# Single substitutions in a minibinder against a DUF6957 family protein

A loop histidine, approached by both a loop and a helix of the binder, distinguishes this site on a DUF6957 family protein from the Pseudomonas syringae group. All structures and binding effects described here are computed rather than measured.

Target sequence: MKNAEAIAYVRQHCPQAPFCLVRDWVWVDLDVSDVQRADLQEARCQPVILYAHTVIHDSTNQWRCGDFVRTSPLHVFQDGFLFKTCRTVYVLLGGGMRKVSAPDVLERVL

Starting minibinder, 72 residues: QSEDFSEEDVRILEEALERAERQPGYPNGNVEIPREAMDIAKRFASNGKAIRRLSYPLQRFVRWLVLMFLLQ

Folding the sequences together gives this model.
């Protein structure tokens, strides 16, 4: 999917949401404790965050090209490429990777 | 016992970043990373305070190494 097509798609299907097109992304399943899981459930989030090495386009113009992105926890994943958080829709372009980590490891390093 | 990168560690990371950036697989494909650079990244993977003392390009590079090679 080309960048312009992705922008048009997200504007049509998520018309008022801030969005960010990213490449070179890593989906991280969070290995959480029971307490952490309950906290995420109260926030209506899943134990998943995303990192992206490459920002292509940010609808709010707050990210710079080449910025390293870390998202808040996943709320909903739709259509196979829309990683929706409470604030922003991350549009996943190209291939990526999937990893598992404890949350405290990520907070110390990433 | 030191939580900071030495000057030698910084040079090793800088050379590794320059080499990585010249490889066609960087940042999302096959990239050859020198063992010394991986050893440095492993040493600081559990101690994020040391990473914050690096320049932003090196911080980004070390975080990338952790994501790509050191997480399961």
């Amino acid at each position: 999917m080309k960048n312009a097509e992705a922008i048009a798609y997200v504007r049509q299907h998520c018309p008022q949401a801030p969005f960010c097109l990213v490449r070179d992304w890593v989906w991280v399943d969070l290995d959480v404790s029971d307490v952490q899981r309950a906290d995420l459930q109260e926030a209506r989030c899943q134990p998943v965050i995303l990192y992206a090495h490459t920002v292509i386009h940010d609808s709010t113009n707050q990210w710079r090209c080449g910025d390293f992105v870390r998202t808040s926890p996943l709320h909903v994943f739709q259509d196979g490429f829309l990683f929706k958080t409470c604030r922003t829709v991350y549009v996943l372009l190209g291939g990526g990777m999937r990893k598992v980590s404890a949350p405290d490891v990520l907070e110390r390093v990433l | 016992q030191s939580e900071d990168f030495s000057e030698e560690d910084v040079r090793i990371l800088e050379e590794a970043l320059e080499r990585a950036e010249r490889q066609p697989g960087y940042p999302n494909g096959n990239v050859e990373i020198p063992r010394e650079a991986m050893d440095i990244a492993k040493r600081f993977a559990s101690n994020g305070k040391a990473i914050r003392r690096l320049s932003y390009p090196l911080q980004r590079f070390v975080r990338w190494l952790v994501l790509m090679f050191l997480l399961q």

The histidine, target H53, lies against binder Y26 and P27 in the loop and R60 and W64 in helix 4. That helix continues across target Y51, F68, M97, V109 and L110. Each step makes one substitution in the baseline, the best design so far, and is judged against it.

## Step 1: S46K

Binder loop residue S46, which only grazes target R108, becomes lysine. The substitution is predicted to be neutral, and the baseline stands. K46 rests against R108, while binder L67 loses contact with target F68. Repulsion between the positive side chains may offset the added packing.

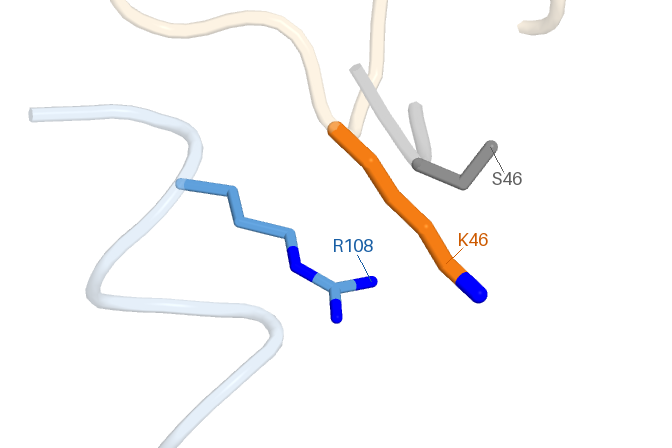
S46K beside target R108, with the old side chain in gray, the new one in orange and target residues in blue. The close-ups each come from a single predicted structure, whose polar contacts are dashed; the text counts only contacts that most of the models share.

## Step 2: S46Y

Tyrosine replaces the same serine at the edge of target R108. The predicted effect is neutral, so serine stays. Y46 also makes only glancing contact with R108, suggesting that the ring finds little useful surface.

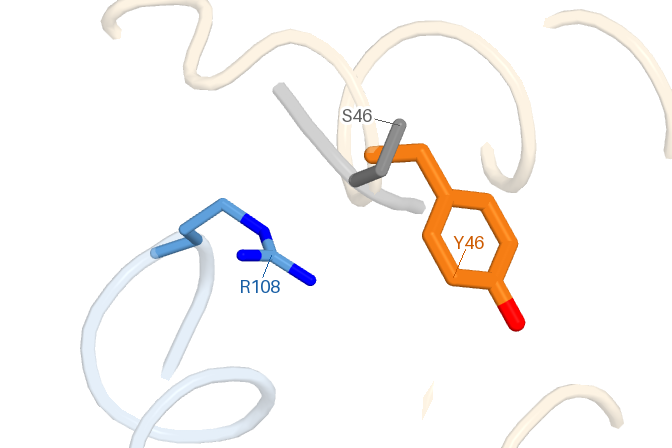
S46Y with target R108.

## Step 3: S46G

Glycine replaces S46, removing the side chain near target R108. This is predicted to be strongly beneficial, and the variant becomes the baseline.

G46 forms a backbone-to-backbone hydrogen bond with R108. Glycine can adopt conformations that are strained for other residues, which probably lets the main chains meet. Helix 4 also adjusts: binder R60 gains contact with target G66, R63 hydrogen-bonds to the backbone of target L110, and L67 shifts from target L110 to V109. Binder M68 loses its backbone bond to target K99, and L71 leaves target S101.

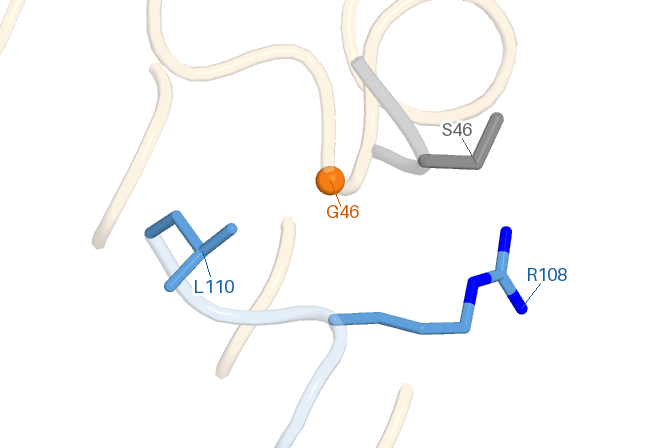
S46G with target R108 and L110, the old binder superimposed on the new pose.

## Step 4: Y56R

In binder helix 4, Y56 has no lasting contact with the target and is changed to arginine. The substitution is predicted to be beneficial and is carried forward. R56 forms a salt bridge with target D67 and lies against target R64, while binder R60 gains a hydrogen bond to the backbone of target H53. Attraction to D67 apparently outweighs the nearby like charge of R64.

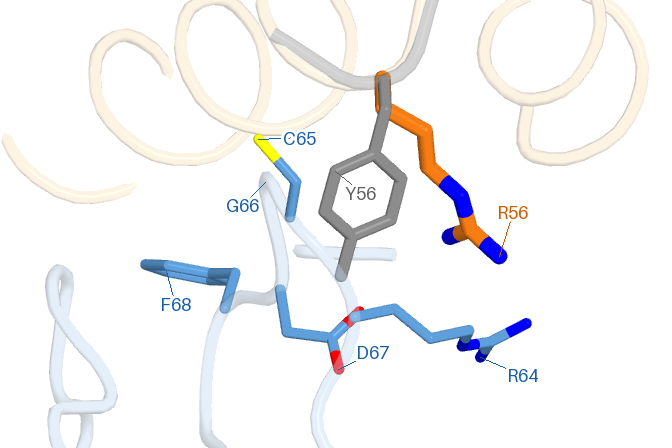
Y56R beside the target segment from R64 to F68.

## Step 5: R56L

Leucine takes the place of binder R56, which pairs with target D67 and touches R64. A strongly deleterious effect is predicted, and arginine is retained. L56 merely brushes target G66, and the backbone bond of binder G46 moves from target R108 to V109. The missing salt bridge is the likeliest cost, since a nonpolar side chain cannot pair with a carboxylate.

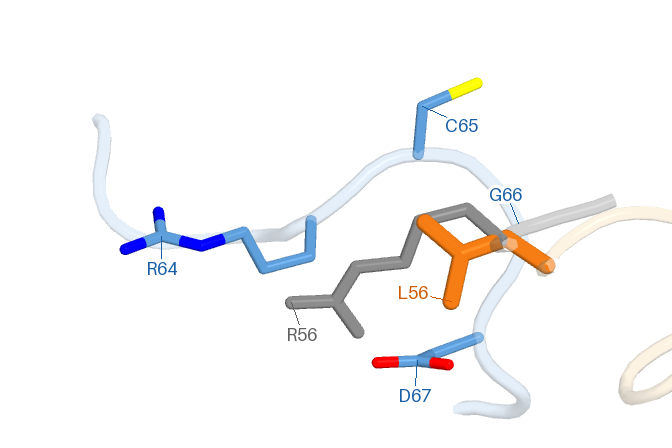
R56L with target R64, C65, G66 and D67.

## Step 6: Y26F

Binder loop residue Y26 both contacts and hydrogen-bonds to target H53; phenylalanine removes its hydroxyl. The change is predicted to be strongly deleterious and is discarded. F26 still lies against H53, but the hydrogen bond is gone. With the other contacts unchanged, that bond appears to supply much of this tyrosine's value.

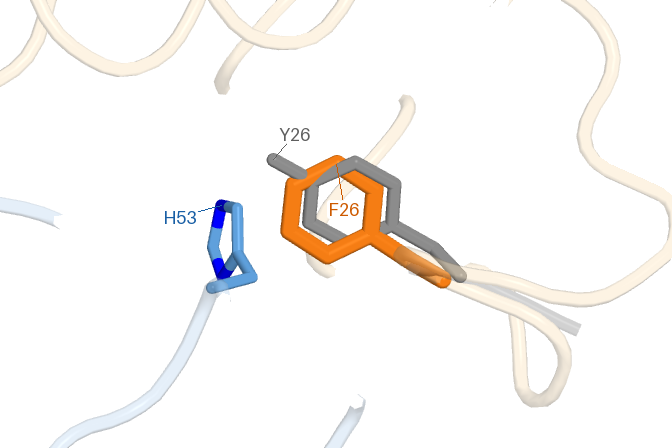
Y26F with target H53.

## Step 7: G48S

G48, in binder helix 3 and in faint contact with target L110, becomes serine. Predicted to be beneficial, this substitution joins S46G and Y56R in the baseline.

S48 makes no persistent target contact, so any gain seems indirect. The backbone bond of binder G46 moves from target R108 to V109, V66 reaches target L110, and L67 reaches target V26, while binder R63 releases L110. Similar shifts accompany R56L, so they alone do not explain the result. Serine may steady helix 3 better than the more flexible glycine.

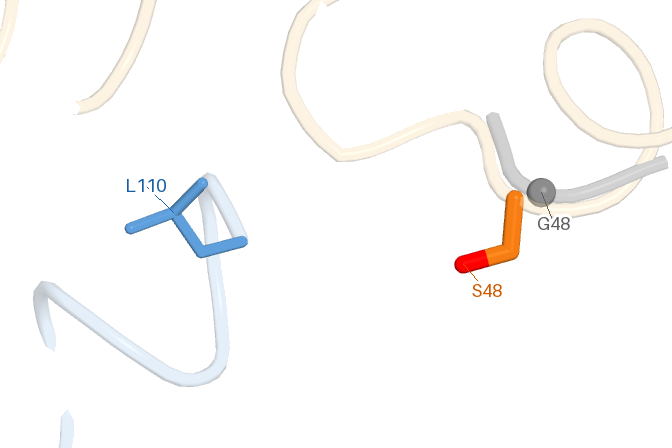
G48S with target L110.

## Step 8: G46K

Lysine replaces binder G46, whose backbone now bonds to that of target V109. The effect is predicted to be strongly deleterious, and glycine stays. The binder cannot be placed reliably, leaving its contacts unknown. The result agrees with step 1, where lysine only matches serine, and suggests that this loop depends on glycine's conformational freedom.

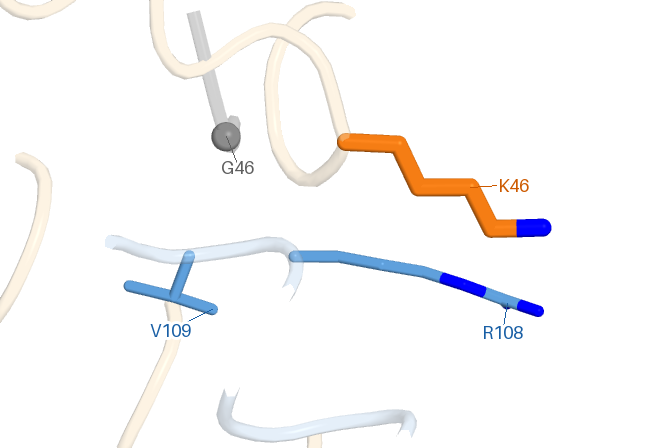
G46K with target R108 and V109.

## Step 9: R63N

Binder R63, which rests on target F68 from helix 4, is changed to asparagine. This is predicted to be strongly deleterious and is not adopted. No dependable arrangement of the complex emerges. The shorter side chain may fail to reach F68, but there are no trustworthy contacts to confirm this.

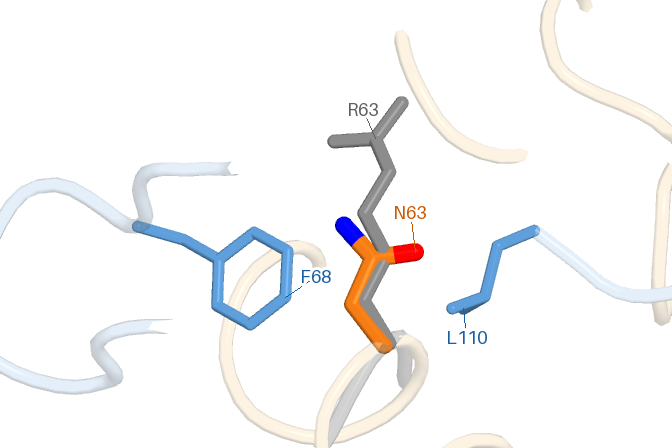
R63N with target F68 and L110.

## Step 10: G46E

Binder G46, the backbone partner of target V109, becomes glutamate. The prediction is strongly deleterious, leaving the baseline unchanged. E46 contacts target R108 and V109 and forms a salt bridge with R108, but the backbone hydrogen bond disappears. Even a complementary charge seems a poor exchange for the main-chain pairing, which only glycine achieves among the residues tried here.

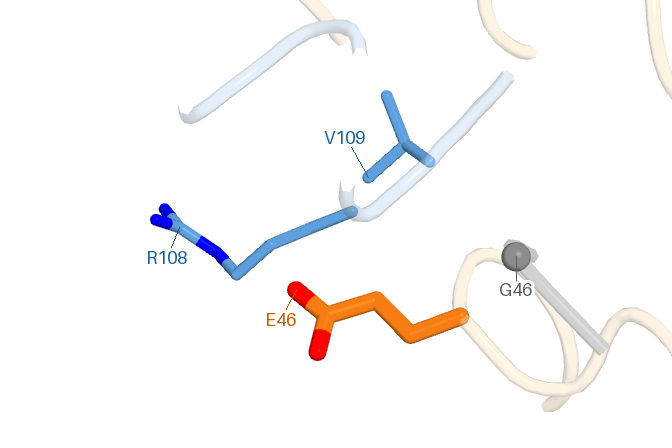
G46E with target R108 and V109.

## Step 11: R56D

Aspartate reverses the charge of binder R56, which bridges to target D67 close to R64. The reversal is predicted to be strongly deleterious and is set aside. D56 holds no stable contact with the target. It is probably too short to pair with R64 and may be repelled by D67.

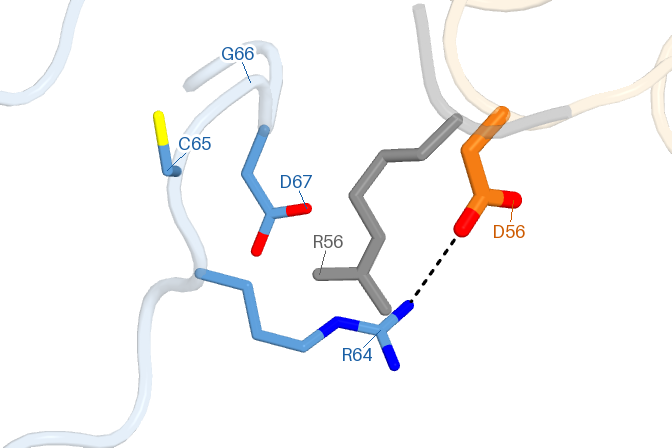
R56D with target R64, C65, G66 and D67.

## Step 12: R63F

Phenylalanine is substituted for binder R63 against target F68. A strongly deleterious change is predicted, so R63 remains. F63 contacts target Y51, F68, V109 and L110, but binder G46 loses its backbone bond to V109, R60 leaves target G66, and V66 leaves L110. The ring may occupy this hydrophobic patch at the expense of the surrounding fit.

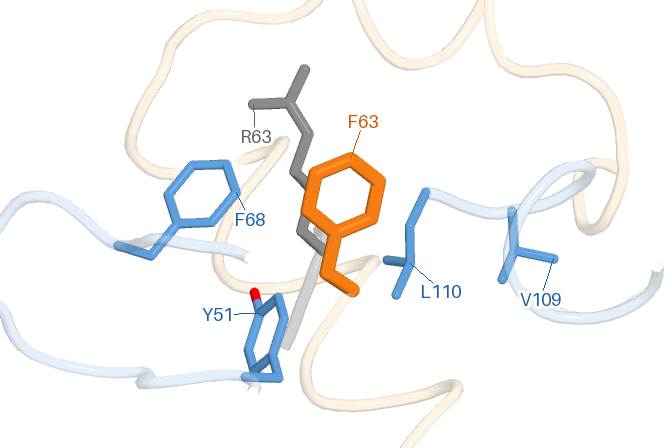
R63F with target Y51, F68, V109 and L110.

## Step 13: R56K

Binder R56, paired with target D67, becomes lysine. The substitution is predicted to be deleterious, though less so than leucine or aspartate, and is not kept. K56 preserves the salt bridge and no longer sits close to target R64. Positive charge thus appears to be the main requirement, with arginine's broad guanidinium group perhaps engaging D67 more effectively.

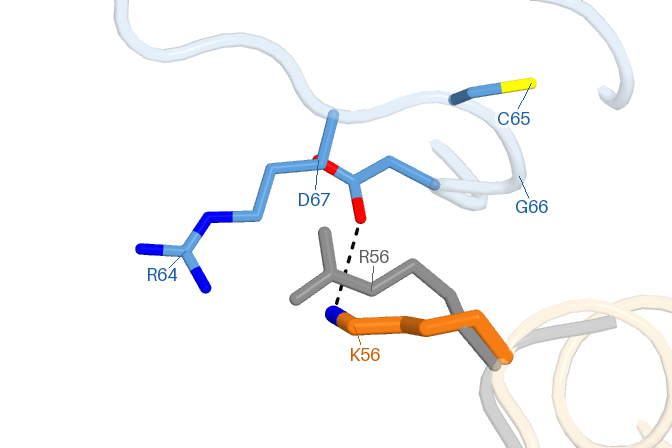
R56K with target R64, C65, G66 and D67.

## Step 14: A45Y

Binder loop residue A45, which skims target R108 and V109, is replaced by tyrosine. This is predicted to be strongly deleterious, and alanine is retained. Y45 settles against V109, but neighboring G46 loses its backbone bond, and binder V66 and L67 lose target L110 and F68, respectively. The bulky ring plausibly holds the main chains apart.

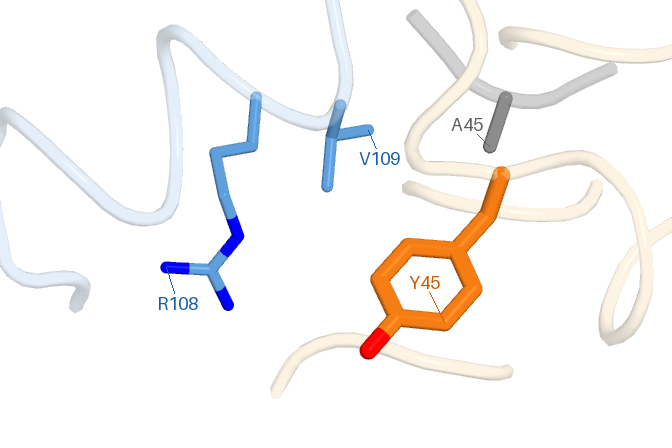
A45Y with target R108 and V109.

## Step 15: A45Q

Glutamine replaces the same alanine near target R108 and V109. The predicted effect is neutral, and the baseline stands. Q45 lies against R108. Binder V66 and L67 lose the same contacts as with tyrosine, but G46 keeps a backbone bond by switching from V109 to R108. Position 45 may therefore tolerate a larger residue provided that the main chains stay paired.

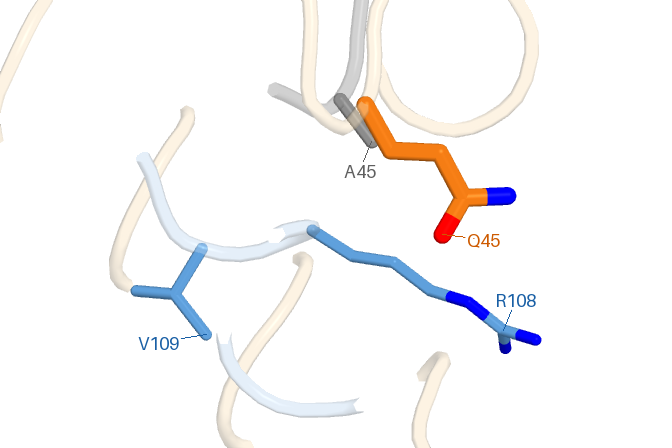
A45Q with target R108 and V109.

## Step 16: R60I

Isoleucine replaces R60 of binder helix 4, which hydrogen-bonds to the backbone of target H53 and contacts H53, G66 and F68. The substitution is predicted to be strongly deleterious and is dropped. The modelled complex is too uncertain for contacts to be assigned. A short, branched hydrocarbon presumably supplies neither arginine's reach nor its hydrogen bond.

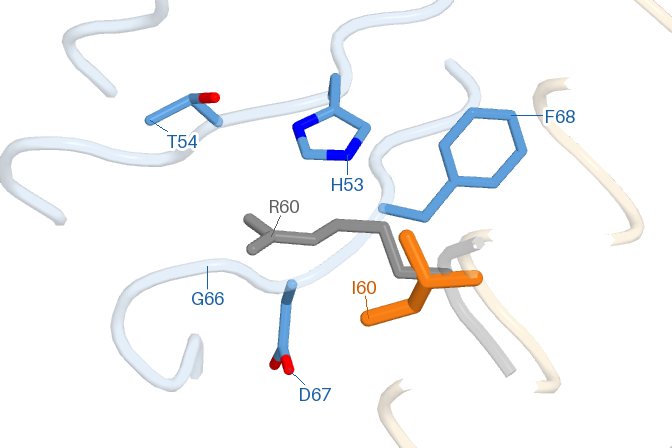
R60I with target H53, T54, G66, D67 and F68.

## Step 17: R63P

Binder R63, in contact with target F68, becomes proline. The outcome is predicted to be strongly deleterious, so arginine stays. P63 loses F68 and only grazes target L110, and proline may also distort helix 4. Together with asparagine and phenylalanine, it suggests that this position suits a long, flexible side chain.

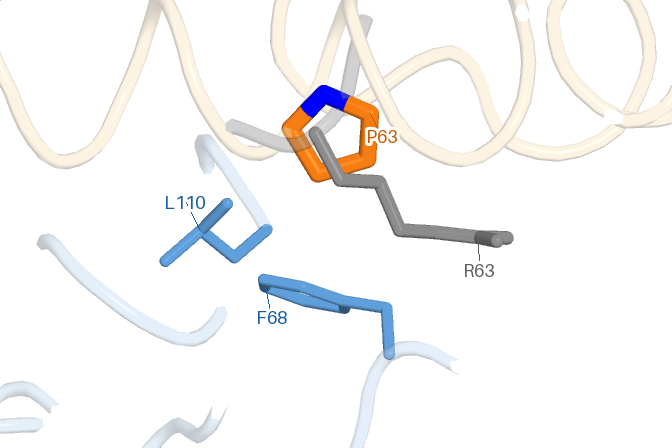
R63P with target F68 and L110.

## Step 18: R60K

Lysine replaces binder R60 among target H53, G66 and F68. A deleterious effect is predicted, milder than that of isoleucine, and R60 is kept. K60 hydrogen-bonds to the backbones of H53 and G66 and still lies against H53 and F68, but no longer packs against G66. A long cationic donor seems to do part of the job, while arginine's flat end may fill the space better.

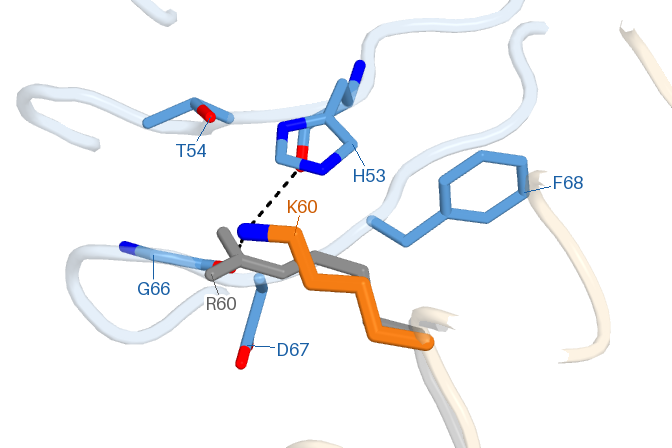
R60K with target H53, T54, G66, D67 and F68.

## The design carrying S46G, G48S and Y56R

The best design overall combines S46G, G48S and Y56R. Together they are predicted to be strongly beneficial relative to the start, and the interface is modelled with confidence.

Final sequence: QSEDFSEEDVRILEEALERAERQPGYPNGNVEIPREAMDIAKRFAGNSKAIRRLSRPLQRFVRWLVLMFLLQ

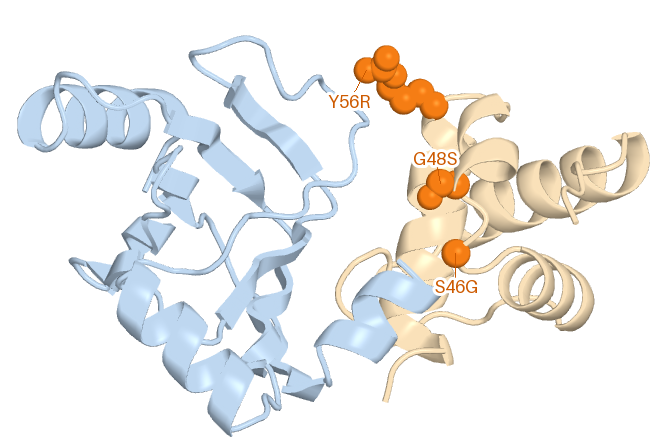
The final complex, with the target in pale blue, the binder in pale orange and side chains that differ from the start as orange spheres.

The predictions favor a binder that surrounds target H53 with both packing and hydrogen bonds, using tyrosine at position 26 and arginine at 60. They also favor arginine at 56 to pair with target D67, arginine at 63 against target F68, and glycine at 46 for backbone pairing with target R108 or V109. Serine is preferred to glycine at 48, apparently for indirect reasons.

Binder V66, L67, M68 and L71 cover a largely hydrophobic target surface that includes V26, Y51, F68, M97, L106, V109 and L110, while binder P27, N28 and W64 complete the contacts around target D24 and H53. These positions are not varied, so their preferences remain untested.

The predictions disfavor removing the hydroxyl at 26, adding a side chain at 46, placing a bulky ring at 45, or putting asparagine, phenylalanine or proline at 63. At 56 and 60, lysine weakens predicted binding, and the uncharged or acidic replacements for arginine weaken it much more. Added side-chain contacts are not expected to compensate for losing the backbone pairing at the target's C-terminal end.